Designing a minibinder against a DUF1330 domain-containing protein from Pseudonocardia

Target sequence: MHTFIELWKPRPAWLALGADERQAYLDKVGPAIGQLLAAGVEIVGWGRIEDEPDGHTGTGHRWVAVWRMPSPDEVTLLRDLVAGAGWYDYFEQVNVVSELADPEAALRDHVTV

Starting binder sequence: GRFARLLEDARRNPDDFEGVIFAVLQVAAAYRQNPEELTEEDFRDARELFRIYRERRERFYRR

A model of the two together, with the target as the first chain:
């Protein structure tokens, strides 16, 4: 089980589009999501990123999506769908993939880096 | 066969990376949901679709 996290913000090209043009592009995303779900991908959740308070560092991204993948193959397919759809022309994005561990195992990994 | 039209469409559109990604997702869904309904021809067509997908993926990222 792989957790896949996307963080993104709009590029000027996205901001220059009218609402109807943005909606038309996003309507193409719906079928891709359905195909991913049919292949066994899980949506944990999507959201708007909250600003960090003073004394803490935020990423500067506006939206987050969290997915669970049954195998690394689905992570690759999602990356490919995002790239192939031209998403990065409109959005600056960071991707994170991890097999999440319990906190004790994760902290042990810090000792051995 | 079950994937014959997906394979035909992939071949008709040789530069379409997104289209073949959708095709292999449909194959993955079928393997997950109804694997017992798949024939030897279906597995053969699926392997060819994955081969095409890998080739187009390589071309796409070489830009």
């Amino acid at each position: 089980m792989h957790t896949f996290i996307e963080l993104w913000k709009p590029r000027p090209a996205w901001l220059a589009l009218g609402a109807d043009e943005r909606q038309a592009y996003l309507d193409k995303v719906g079928p891709a999501i359905g195909q991913l779900l049919a292949a066994g991908v899980e949506i944990v959740g999507w959201g708007r990123i909250e600003d960090e308070p003073d004394g803490h560092t935020g990423t500067g991204h506006r939206w987050v999506a969290v997915w669970r993948m049954p195998s690394p193959d689905e992570v690759t397919l999602l990356r490919d769908l995002v790239a192939g759809a031209g998403w990065y022309d409109y959005f600056e994005q960071v991707n994170v993939v991890s097999e999440l561990a319990d906190p004790e195992a994760a902290l042990r990994d810090h000792v051995t880096v | 066969g079950r994937f014959a039209r997906l394979l035909e469409d992939a071949r008709r559109n040789p530069d379409d990376f997104e289209g073949v990604i959708f095709a292999v997702l449909q194959v993955a869904a079928a393997y997950r949901q109804n694997p017992e309904e798949l024939t030897e021809e279906d597995f053969r067509d699926a392997r060819e679709l994955f081969r095409i997908y890998r080739e187009r993926r390589e071309r796409f990222y070489r830009r």

All structures and binding effects here are predictions from evaluating modelled interfaces, not measurements.

1. The substitution F60Y, in the binder's third helix, ranks lower than the starting design. F60 rests against target A83 and G84. Tyrosine adds a hydrogen bond to the A83 backbone but loses the G84 contact, while binder R57 picks up target T76. The new bond may not repay the lost packing, and the start remains the current lead.

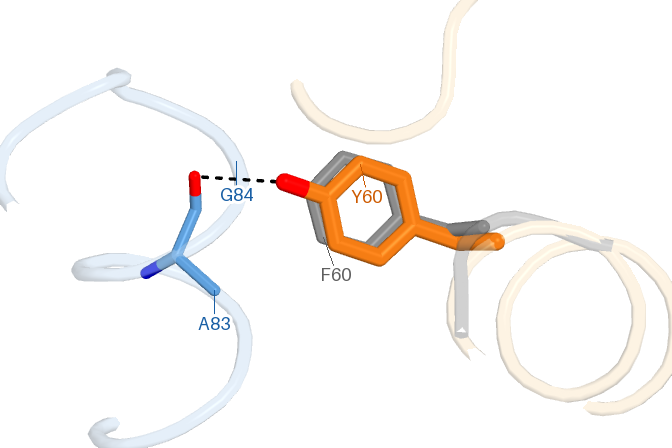
F60Y beside target A83 and G84, with the old side chain gray, the new one orange and target residues blue. Throughout, dashed lines are the polar contacts of just the one model drawn; the text counts only contacts that most of the models share.

2. E18G, in the binder's second helix, scores level with the current lead and is not kept. The glutamate touches target A85, whereas glycine makes no lasting contact, which suggests that the glutamate contributes little.

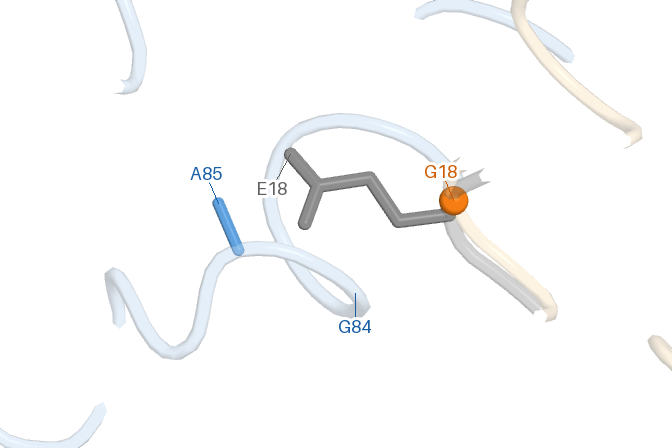
E18G with target G84 and A85.

3. A29S, also in the second helix, is predicted to be tolerated, with no gain. Like alanine, serine sits against target A38, and it adds a hydrogen bond to that residue's backbone. Such a bond may merely replace one with water. Alanine stays.

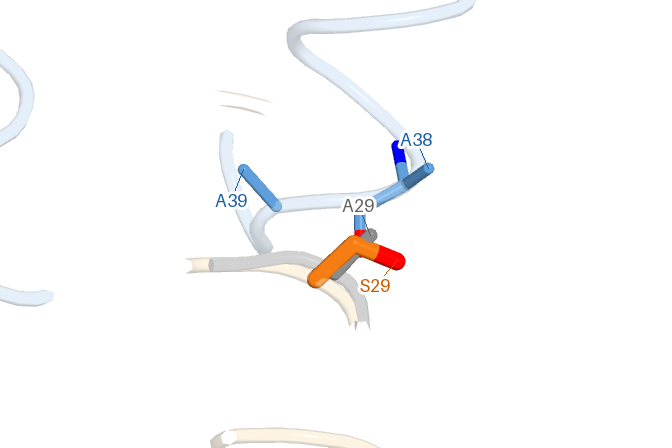
A29S with target A38 and A39.

4. Y61N, in the third helix, is expected to give a much weaker binder. Y61 hydrogen-bonds to target D80 and lies against D80 and A83. With asparagine, the complex cannot be modelled reliably. The short amide probably lacks both the reach and the broad surface of tyrosine.

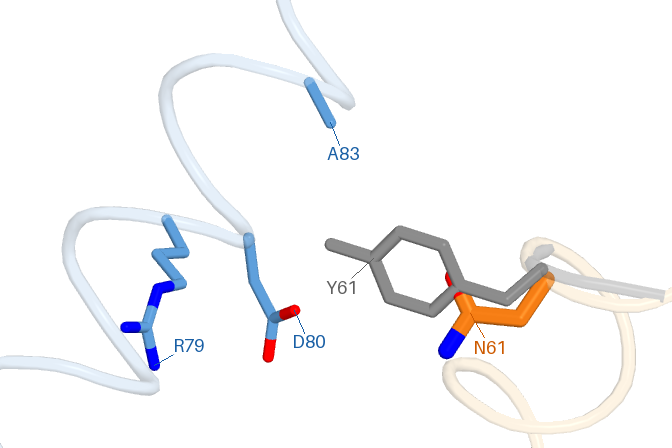
Y61N with target R79, D80 and A83.

5. F60A scores far below the current lead. It removes the ring that covers target A83 and G84, and no dependable binding mode emerges. These small target residues leave the helix surface exposed, and a methyl group is presumably too small to cover it.

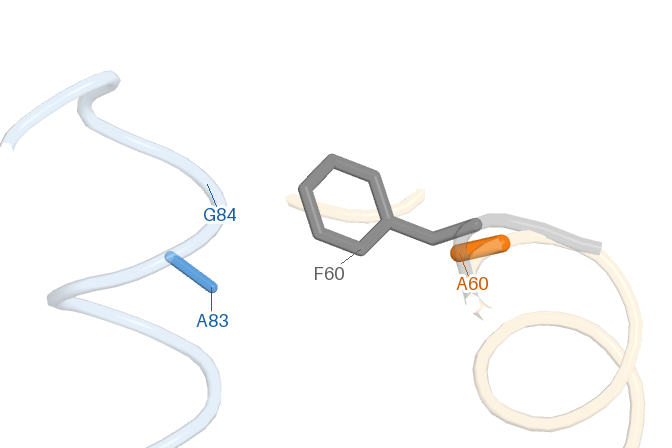
F60A with target A83 and G84.

6. With E18I, predicted affinity is higher, and this variant becomes the current lead. Where glutamate meets target A85, isoleucine settles against L81 and G84. Since simply removing the glutamate made no difference in variant 2, the benefit likely comes from the added hydrophobic packing.

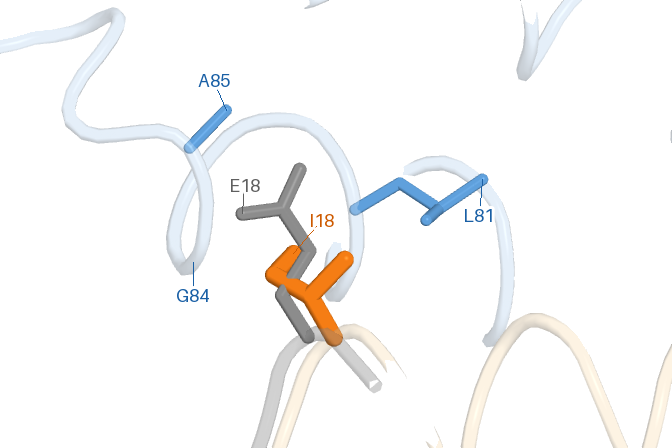
E18I with target L81, G84 and A85.

7. F60Y, now in the presence of binder I18, ranks lower than the current lead and is set aside. This time tyrosine keeps both target A83 and G84 while bonding to the A83 backbone, and I18 also reaches target A85. The contacts do not explain the drop, and lost G84 packing cannot be the general reason that tyrosine falls behind.

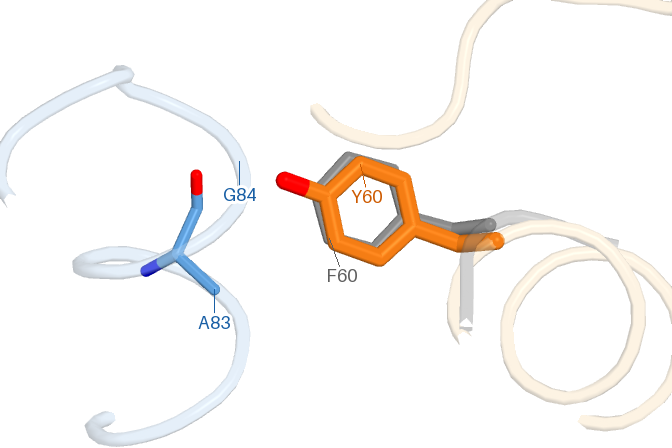
F60Y with target A83 and G84.

8. A28R, in the second helix, is predicted to be advantageous and joins E18I in the current lead. Alanine only grazes target A39. Arginine extends to target D73 and E74, lying against them and forming salt bridges, and it hydrogen-bonds to target S71. Its length and positive charge appear well matched to this acidic patch.

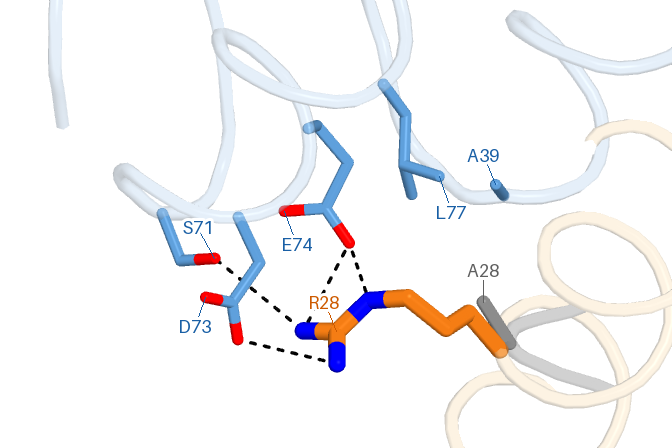
A28R with target A39, S71, D73, E74 and L77.

9. L25V, in the middle of the second helix, is expected to make a weaker binder, so leucine stays. Both side chains contact target Q35, L36 and L77, and binder A29 gains a contact with target A39. The unchanged partners leave the loss unexplained, though the shorter valine may fill the space less well, and its β-branching is less favorable in a helix.

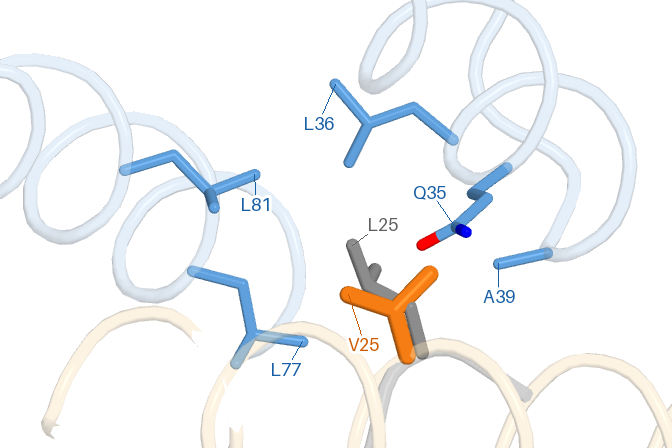
L25V with target Q35, L36, A39, L77 and L81.

10. The neighboring substitution V24F scores below the current lead. Phenylalanine touches target L77 just as valine does, but contacts disappear elsewhere: binder I18 with target L81, binder R28 with target E74, and binder Y53 with target D80. The bulky ring seems to disturb the fit of the surrounding interface.

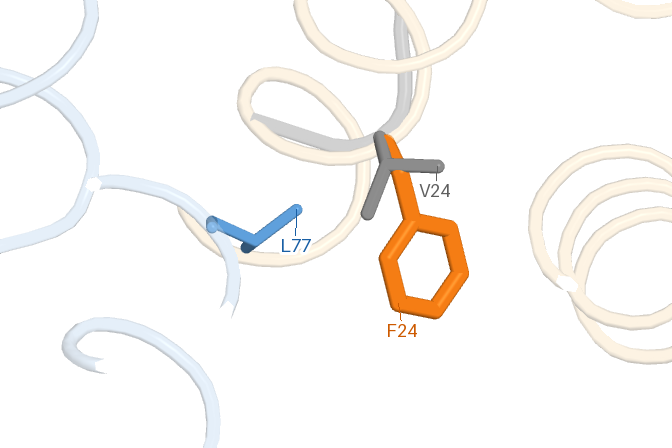
V24F with target L77.

11. F22Y, in the second helix, leaves predicted affinity about the same and is not adopted. Either ring lies against target A32, Q35 and L81. The site appears to accommodate the hydroxyl without making use of it.

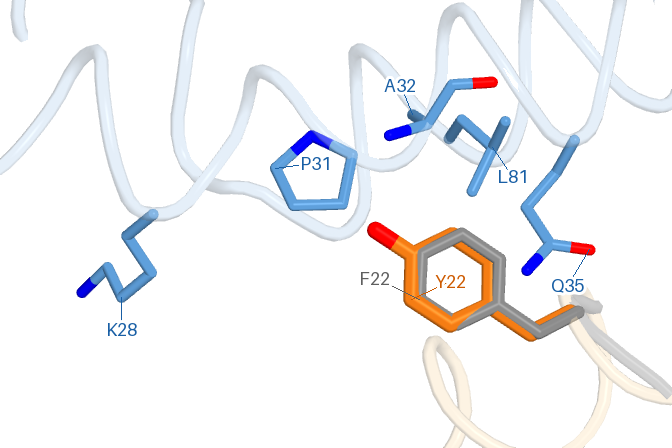
F22Y with target K28, P31, A32, Q35 and L81.

12. F17G, in the same helix, ranks alongside the current lead. The ring's contact with target D80 vanishes. Binder I21 gains target L77, binder L25 and A29 trade target Q35 and A38, respectively, for A39, and binder R32 leaves target G40. F17 looks dispensable, although these adjustments could mask a cost. It is retained.

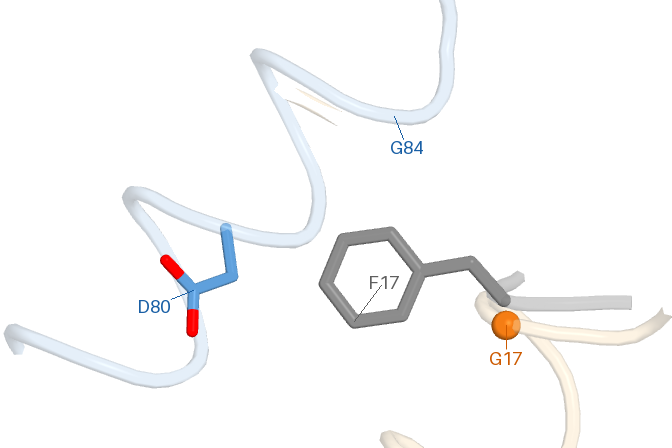
F17G with target D80 and G84.

13. I21K, one helical turn further on, is predicted to be severely damaging. Isoleucine nestles against target D80 and L81, whereas the lysine variant has no trustworthy docked structure. A nearby aspartate might seem to invite lysine, but the likely effect is to bury a charge where nonpolar packing is needed.

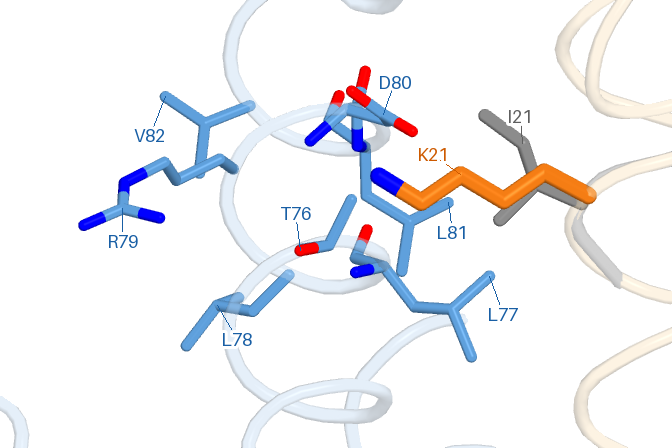
I21K laid onto the earlier design's pose, with target T76 through V82, including L77, D80 and L81.

14. With L25E, predicted affinity is far lower. The leucine contacts with target Q35, L36 and L77 give way to an uncertain placement of the binder. Stripping water from a carboxylate among leucines is costly. Together with L25V, this suggests that the position needs both hydrophobicity and the right shape.

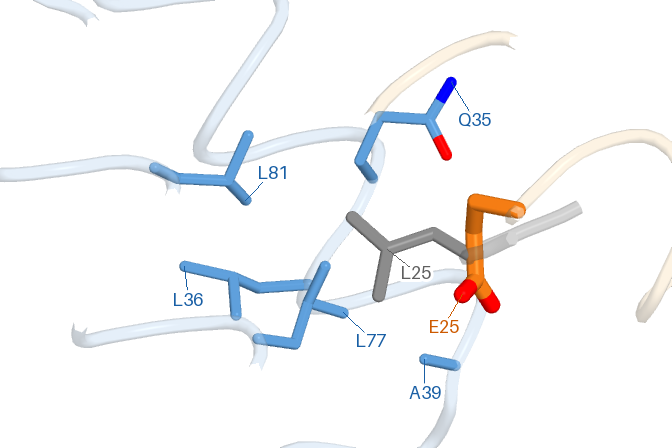
L25E with target Q35, L36, A39, L77 and L81.

15. Y53F, in the third helix, is predicted to be tolerated but does not displace the current lead. The ring stays on target L77 and gives up its hydrogen bond and packing with target D80. Meanwhile, binder I21 gains target L77, and binder L25 and A29 move onto target A39, with L25 leaving Q35 and L36 and A29 leaving A38. The hydroxyl seems optional, perhaps because binder R57 and Y61 also engage D80.

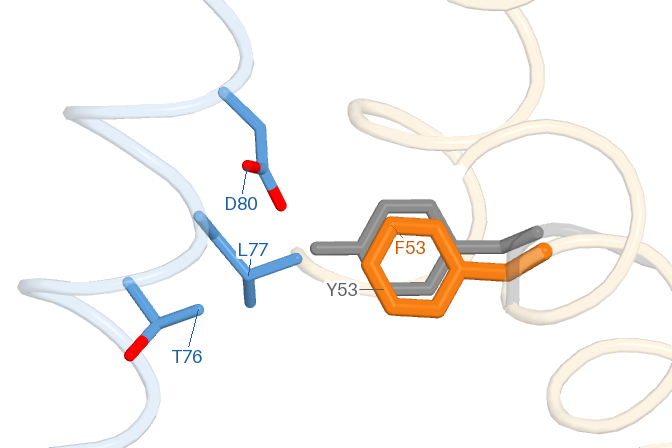
Y53F with target T76, L77 and D80.

16. Q33E, in the second helix, scores about the same as the current lead, and glutamine stays. Its hydrogen bond to the backbone of target A38 is lost, as glutamate has no side-chain donor, while binder R32 gains a contact with target A39. That bond appears to matter little.

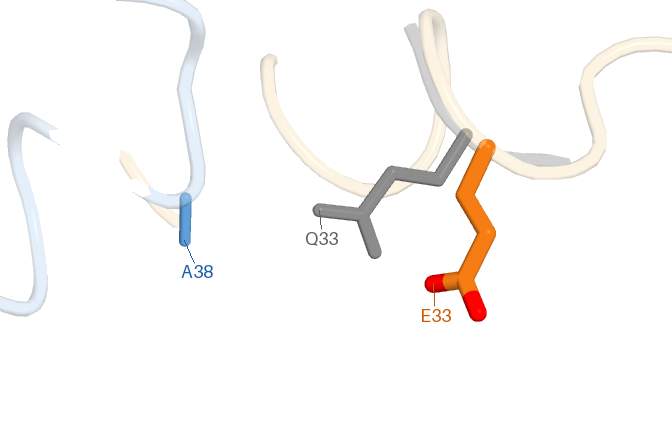
Q33E with target A38.

17. F60Y, now alongside both binder I18 and R28, ranks higher and becomes the current lead. As in variant 7, tyrosine preserves the packing on target A83 and G84 and bonds to the A83 backbone. Binder I21, L25 and A29 rearrange just as they do in variant 15, where the ranking does not move, so the contacts do not account for the reversal. R28 may change how the binder sits, or the difference may reflect variability in the predictions.

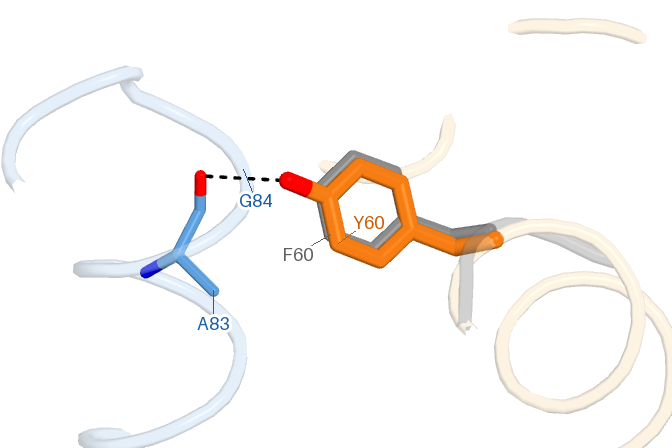
F60Y with target A83 and G84.

18. F50L, in the third helix, leaves the ranking essentially unchanged and is not carried forward. Neither residue makes a persistent contact with the target, so the position presumably has little direct role in recognition.

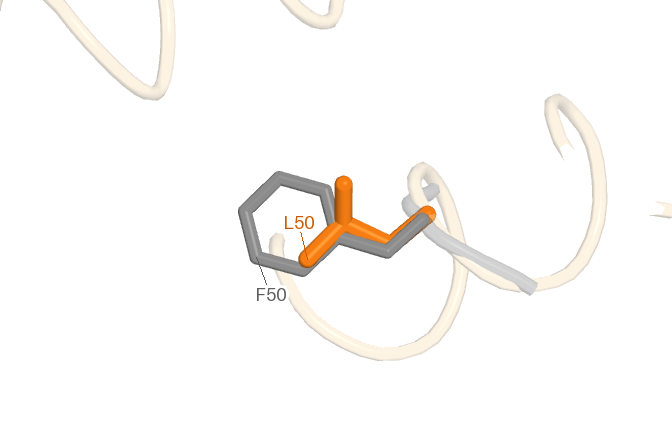
F50L, with no target residue near enough to be drawn.

The best design overall is variant 17, which carries E18I, A28R and F60Y. It ranks far above the start, and its interface is modelled with confidence.

Final binder sequence: GRFARLLEDARRNPDDFIGVIFAVLQVRAAYRQNPEELTEEDFRDARELFRIYRERRERYYRR

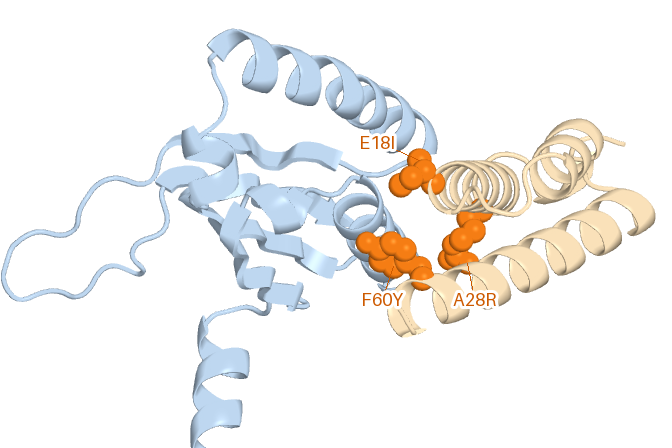
The final complex, with the target pale blue, the binder pale orange and the side chains that differ from the start as orange spheres.

The predictions favor a binder whose second helix presents a well-fitted hydrophobic face to the target surface around L77 and L81. On the binder, this means isoleucine at 18 and 21, leucine at 25, a compact residue such as valine at 24, and either phenylalanine or tyrosine at 22. Beside this face, they favor arginine at binder position 28, reaching target S71, D73 and E74. Binder R32 also pairs with target E74 in the final model, although no substitution tests its value.

On the third helix, the predictions favor tyrosine at 61 against target D80 and A83, and an aromatic ring at 60 over target A83 and G84. Tyrosine at 60 comes out ahead of phenylalanine only in the design that already has I18 and R28. Binder R57, also untested, forms a salt bridge with target D80. Binder positions 17, 29, 33, 50 and 53 accept the substitutions tried, and hydrogen bonds gained or lost at the margins do not reliably change the ranking.

The changes to avoid, according to these predictions, are above all a charge at binder position 21 or 25 and the loss of the ring at 60 or 61. Shortening L25 or placing a bulky ring at 24 carries a smaller predicted penalty.